A helical protein surface that mixes nonpolar and charged side chains poses a double problem: a binder has to cover the greasy parts without burying a charge that has no partner. The target here is a bacterial member of the AAA family (ATPases associated with various cellular activities), and the binder is a 74-residue miniprotein. All structures and binding changes below are a computational model's predictions, not observations.

Target sequence: MVLTSNNYRDMSDALKRRCIHIYIEYPERDLELRIVTIKIPGITERLAGQVVDAVRRVRGVDLKKKPCISETIDWARALIALNVEDITPEVLVETLNMLCKYRSDAEAVKLRAQELLG

Starting binder: MERLKRRVRRMLLSVLSESQRRRLERNYDAIFERAYRFYQRRTGEEEPESPELFFYIMEDFFEENGFEELLDAQ

Backbone model:
Amino acid sequence: MVLTSNNYRDMSDALKRRCIHIYIEYPERDLELRIVTIKIPGITERLAGQVVDAVRRVRGVDLKKKPCISETIDWARALIALNVEDITPEVLVETLNMLCKYRSDAEAVKLRAQELLG
Amino acid sequence: MERLKRRVRRMLLSVLSESQRRRLERNYDAIFERAYRFYQRRTGEEEPESPELFFYIMEDFFEENGFEELLDAQ
Repeated sequence: MVLTSNNYRDMSDALKRRCIHIYIEYPERDLELRIVTIKIPGITERLAGQVVDAVRRVRGVDLKKKPCISETIDWARALIALNVEDITPEVLVETLNMLCKYRSDAEAVKLRAQELLG
Repeated sequence: MERLKRRVRRMLLSVLSESQRRRLERNYDAIFERAYRFYQRRTGEEEPESPELFFYIMEDFFEENGFEELLDAQ
């Protein structure tokens, strides 16, 4: 994938994200799972399911900014790079910065990690 | 396809400047056709069953080709 000097960079990243992500709400589980699987070829069905279910549980926490599907995809790629086979509360806490942009949101999820995944 | 094509056009027009809208209108048929073929290659599906999935794949299409370059293509 070529990332240098492409015209999509001529739009601000914020506007690009608004154009695409504003019109796509948080997807239903089945759709989110399809998107993850298509965007990450080779992800196991088991891990893809765990990722999607974990993110959907995190969205259930009263957060200032809930993770959207881009965070789901980025998180899944990171977990694969770390050779994670099972998503435990410890894994979630160690990688929370990928799902939560605000420290207060990350702390709220951290306090409930066992409840969300246990 | 025509329903999806109209929906995508409407979505893009809703967030573009007037200058970008004119450039899009000039090239939209070609842009949409290329995005649709990109979708088919990426997913293996002949037709999108979900407009939302198409939008997410179209994001990859815009990233790989450059949105402004697509608007200016002849």

Edits are always in the binder, and each variant is compared with the template, the best design so far. The starting binder, the first template, cannot be placed reliably on the target.

## Variant 1: E45A/E68N

These edits remove two binder acids, Glu45 in a loop and Glu68 in helix 4, neither with a known partner. Predicted binding is essentially unchanged. The placement remains uncertain, and the template stays.

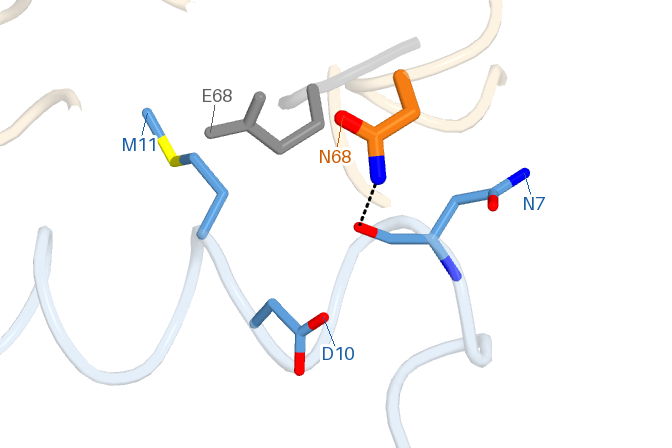
E68N near target Asn7, Asp10 and Met11, with the old side chain in gray, the new one in orange and target residues in blue. Throughout, dashed lines are the polar contacts of just the one model drawn; only those that persist from model to model count as bonds in the text.

## Variant 2: Y39E/F67D

Acids replace binder Tyr39 in helix 2 and Phe67 in helix 4, whose contacts are undefined. The variant comes out behind in the prediction and is dropped. Losing two aromatic rings might weaken the binder's own packing, but there is no dependable interface to explain the result.

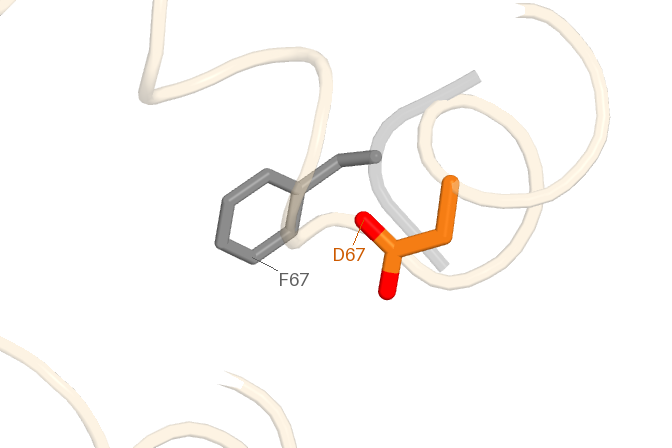
F67D, with no target residue near enough to be drawn.

## Variant 3: E64V

Binder Glu64 in helix 3, with no assignable contact, becomes a nonpolar valine. The variant is level with the template by the score. It still lacks a settled position and is set aside.

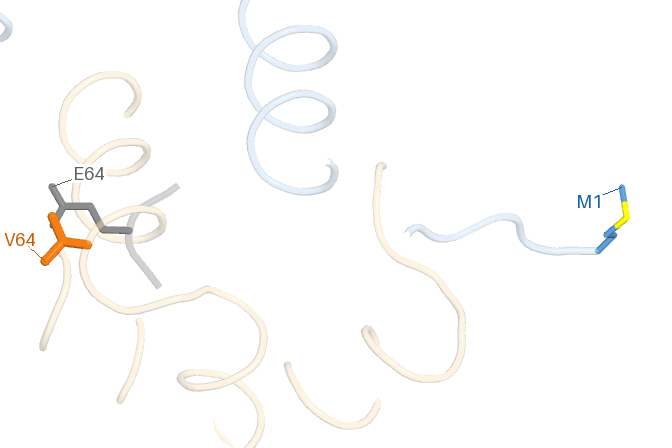
E64V beside target Met1.

## Variant 4: I57M/F67V

Binder Ile57 in helix 3 becomes a flexible methionine and Phe67 a smaller valine; neither has known partners. The prediction hardly moves. These nonpolar exchanges leave the docking unresolved and are not kept.

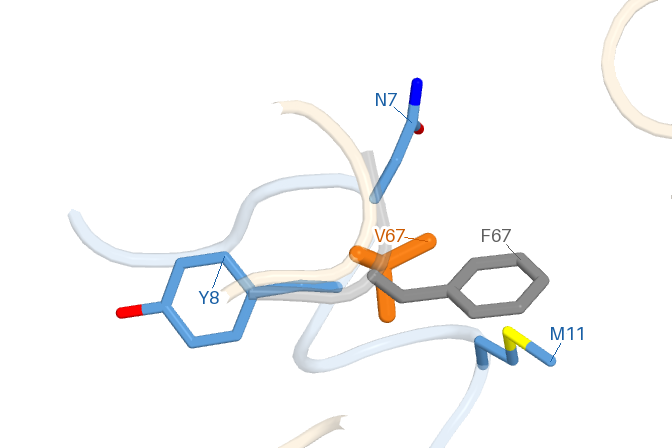
F67V with target Asn7, Tyr8 and Met11.

## Variant 5: M11S

Binder Met11 in helix 1, also without defined contacts, shrinks to a polar serine. The edit is predicted to be about neutral. No clear interface emerges, and methionine stays.

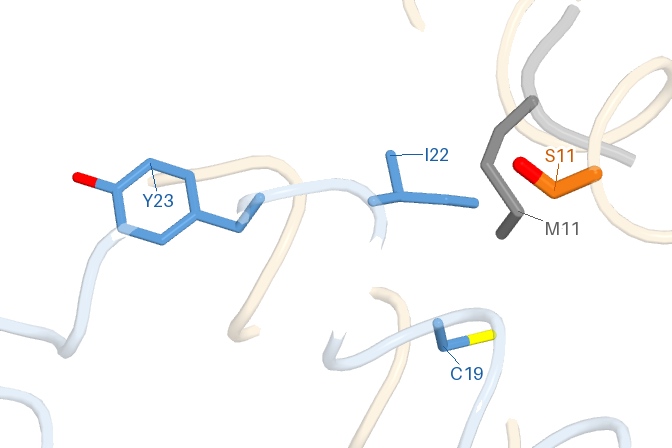
M11S with target Cys19, Ile22 and Tyr23.

## Variant 6: F62V

Valine replaces the ring of binder Phe62 in helix 3, whose target neighbors are uncertain. The variant roughly ties in the prediction. With the binder still unplaced, this says little about the position, and the template stands.

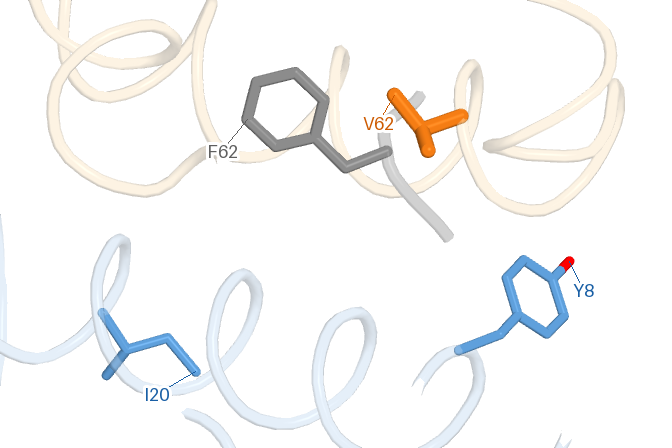
F62V near target Tyr8 and Ile20.

## Variant 7: R42L/Y56N

Binder Arg42 in helix 2 becomes leucine and Tyr56 in helix 3 becomes asparagine, both starting without established contacts. The pair is predicted to stabilize the complex and becomes the template.

The binder now has a defined placement. Leu42 rests on target Ile38, while Asn56 lies against target Ile24 and Ile35 and hydrogen-bonds to Lys39. A nonpolar contact and a compact polar one plausibly suit this mixed surface, though their shares cannot be separated.

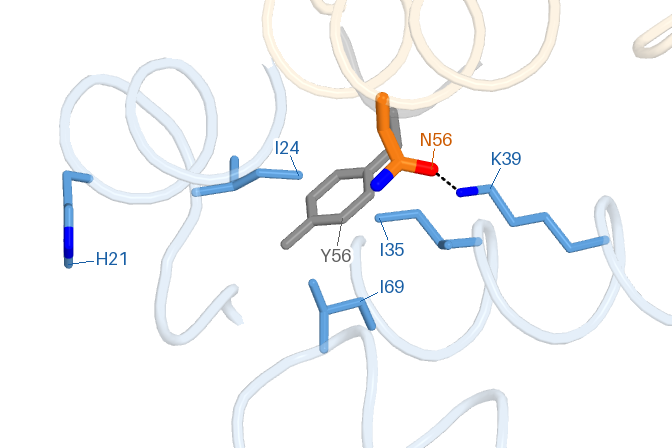
Y56N among target His21, Ile24, Ile35, Lys39 and Ile69.

## Variant 8: E45D/E59K

One edit shortens binder Glu45, which forms a salt bridge with target Arg34. The other reverses the charge of Glu59 in helix 3, which lies against target Lys16. Together they are predicted to impair binding and are discarded.

The placement becomes unreliable again. Aspartate may not reach Arg34, and the new lysine may repel Lys16; either could be responsible.

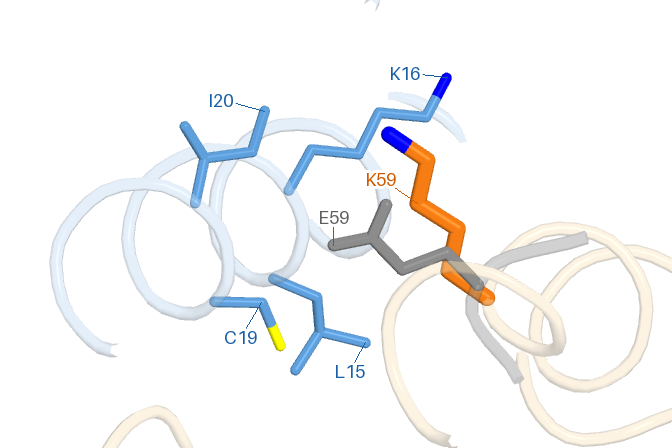
E59K with target Leu15, Lys16, Cys19 and Ile20.

## Variant 9: E52L

Binder Glu52 in helix 3, in contact with target Tyr23 and Ile24, becomes leucine. This variant is superior by the score and is the new template.

Leu52 nestles among target Pro27, Ile35 and Ile69. Nearby, binder Leu53 trades target Ile38 for Ile35, and Asn56 now bonds to target Lys39 through a backbone hydrogen bond. Leucine probably helps by covering a hydrophobic patch where a carboxylate would pay to shed its water.

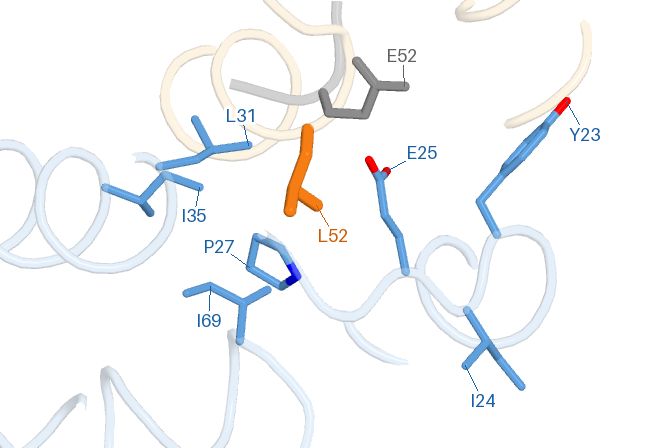
E52L with target Tyr23, Ile24, Pro27, Ile35 and Ile69.

## Variant 10: L53M/F67M

Methionines replace binder Leu53, which leans on target Arg34 and Ile35, and Phe67, which touches target Met11. The variant comes out far behind in the prediction and is not kept.

The binder loses its defined position. Two more flexible side chains may hold it less firmly, but the contacts cannot assign the loss to either.

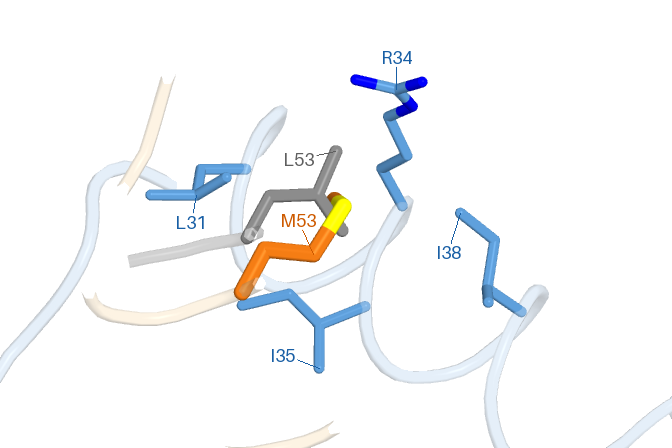
L53M with target Leu31, Arg34, Ile35 and Ile38.

## Variant 11: S19N/N56Y

Binder Ser19 in helix 2, with no persistent target contact, becomes asparagine. Asn56, against target Ile35 and Lys39, reverts to tyrosine. The pair is predicted to destabilize the complex, so the template stays.

Asn19 finds no steady partner. Tyr56 keeps the existing contacts, reaches target Ile69 and Ile73, and hydrogen-bonds to Ser70. However, binder Glu45 or its loop is not reported to gain anything, and binder Glu49 loses a salt bridge to target Arg34, while binder Arg7 and Glu59 leave target Tyr23 and Lys16. The ring may gain local contacts at the expense of the overall fit.

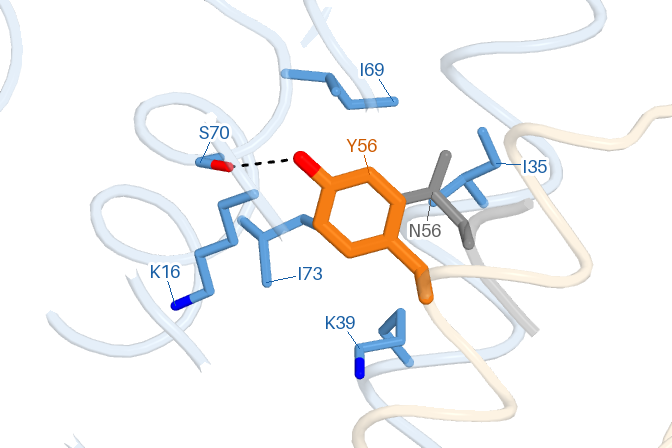
N56Y with target Ile35, Lys39, Ile69, Ser70 and Ile73.

## Variant 12: L42R/T43V

Binder Leu42, resting on target Ile38, returns to arginine, and Thr43, which only grazes target Arg34 and Ile38, becomes valine. The variant is predicted to improve binding and takes over as template.

Arg42 merely brushes Ile38, and Val43 now covers it. Binder Phe55 gains target Ile22, while Arg7 leaves target Tyr23. Exchanging threonine's hydroxyl for a methyl plausibly suits the isoleucine and makes leucine at 42 dispensable, although neither edit is tested alone.

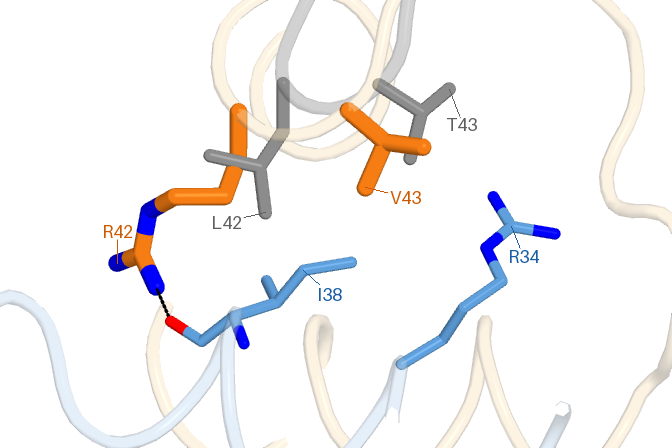
L42R/T43V beside target Arg34 and Ile38.

## Variant 13: M11A/L53M

Binder Met11, against target Leu15 and Cys19, is cut to alanine, and Leu53, against target Ile35 and Ile38, becomes methionine. Predicted binding stays about the same, as does the template.

Ala11 keeps only faint contact with its partners. Met53 adds target Arg34, and binder Phe67 picks up target Tyr8. Gains and losses may cancel, or both edits may matter little here.

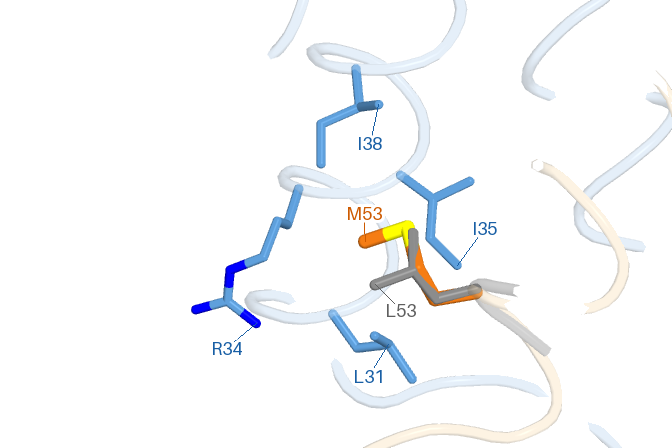
L53M with target Leu31, Arg34, Ile35 and Ile38.

## Variant 14: M11A/F67M

The same alanine edit is paired with methionine in place of binder Phe67, which contacts target Met11. This combination comes out ahead in the prediction and is carried forward.

Ala11 now fits against target Ala14, Leu15 and Arg18, and Met67 retains target Met11. Binder Val15 also reaches target Met11, and Phe55 gains target Cys19. A small residue may let helix 1 sit closer, but both edits have appeared in variants that brought no gain, so the benefit seems to depend on context.

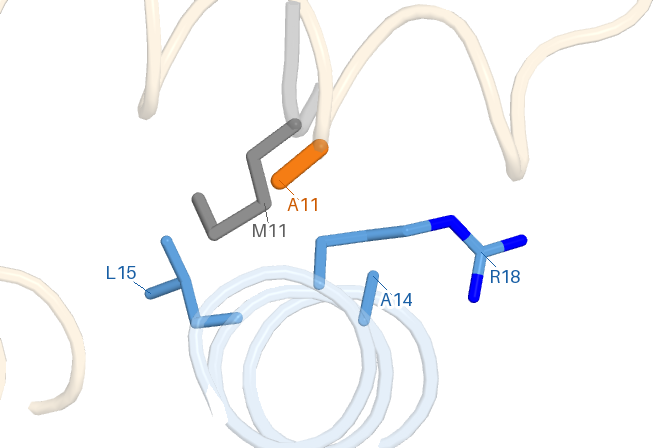
M11A against target Ala14, Leu15 and Arg18.

## Variant 15: R7A/E33A

Alanines replace binder Arg7 in helix 1, which lies on target Ile22, and Glu33 in helix 2, which has no lasting target contact. The variant is predicted to stabilize the complex and becomes the template.

Ala7 just skims target Cys19, and Ala33 stays clear. Binder Ala11 gains target Met11, Val15 moves from target Met11 and Ala14 to Asp10, and Glu59 loses a salt bridge with target Lys39. These contacts do not clearly explain the gain; alanine's preference for helices may contribute.

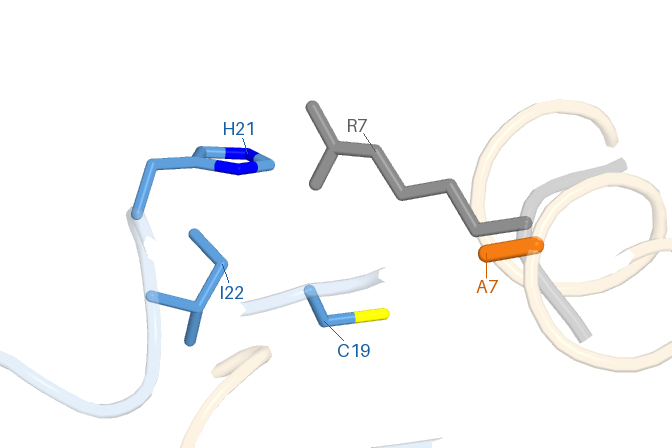
R7A near target Cys19, His21 and Ile22.

## Variant 16: L52Y/L53M

Binder Leu52, surrounded by target Ile22, Tyr23, Pro27, Ile35 and Ile69, becomes tyrosine. Leu53, on target Arg34, Ile35 and Ile38, becomes methionine. The variant is far inferior by the score and is dropped.

The binder shifts. Tyr52 loses target Ile22 and Tyr23, Met53 exchanges target Ile38 for Leu31, and the helix 1 contacts rearrange. Since Met53 was tolerated in variant 13, an oversized ring at 52 is a plausible cause, though it is not isolated.

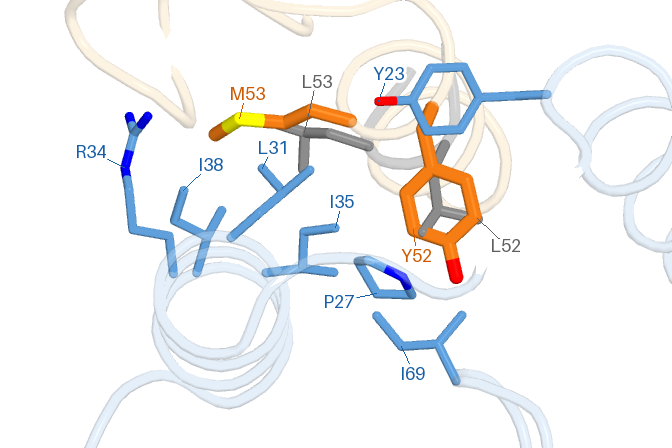
L52Y/L53M with target Tyr23, Pro27, Leu31, Arg34, Ile35, Ile38 and Ile69.

## The resulting design

Variant 15 is the best overall, carrying R7A/M11A/E33A/T43V/E52L/Y56N/F67M, with position 42 back at its original arginine. It comes out far ahead of the starting binder in the prediction, and its interface is modelled with confidence.

Final binder: MERLKRAVRRALLSVLSESQRRRLERNYDAIFARAYRFYQRRVGEEEPESPLLFFNIMEDFFEENGMEELLDAQ

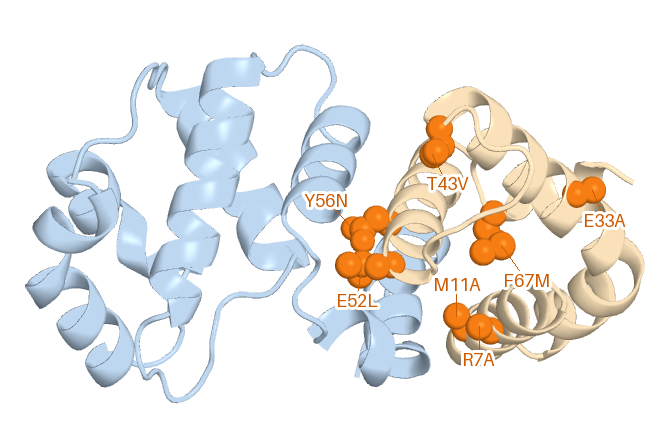
The final complex, with the target in pale blue, the binder in pale orange and side chains that differ from the start as orange spheres.

## What this target wants

The predictions favor an interface centered on binder helix 3. Leucine at 52, the only gain traced to a single edit, fills the patch formed by target Ile22, Tyr23, Pro27, Ile35 and Ile69. Nonpolar Leu53 and Val43 cover target Ile38, while Phe55 spans target Leu15, Cys19, Ile22 and Tyr23. In helix 1, a small residue at 11 fits against target Met11, Ala14 and Leu15.

Around this core, the favored design has a compact asparagine at 56 and acids that meet polar partners. Binder Glu45 pairs with target Arg34, Asp60 pairs with Lys39, and Glu59 hydrogen-bonds to Ser12 and Tyr23.

The predictions argue against glutamate at 52. More tentatively, since these edits came in pairs, they disfavor tyrosine at 52 or 56, shortening Glu45 while making 59 positive, and methionine at 53, which appears in no improved variant.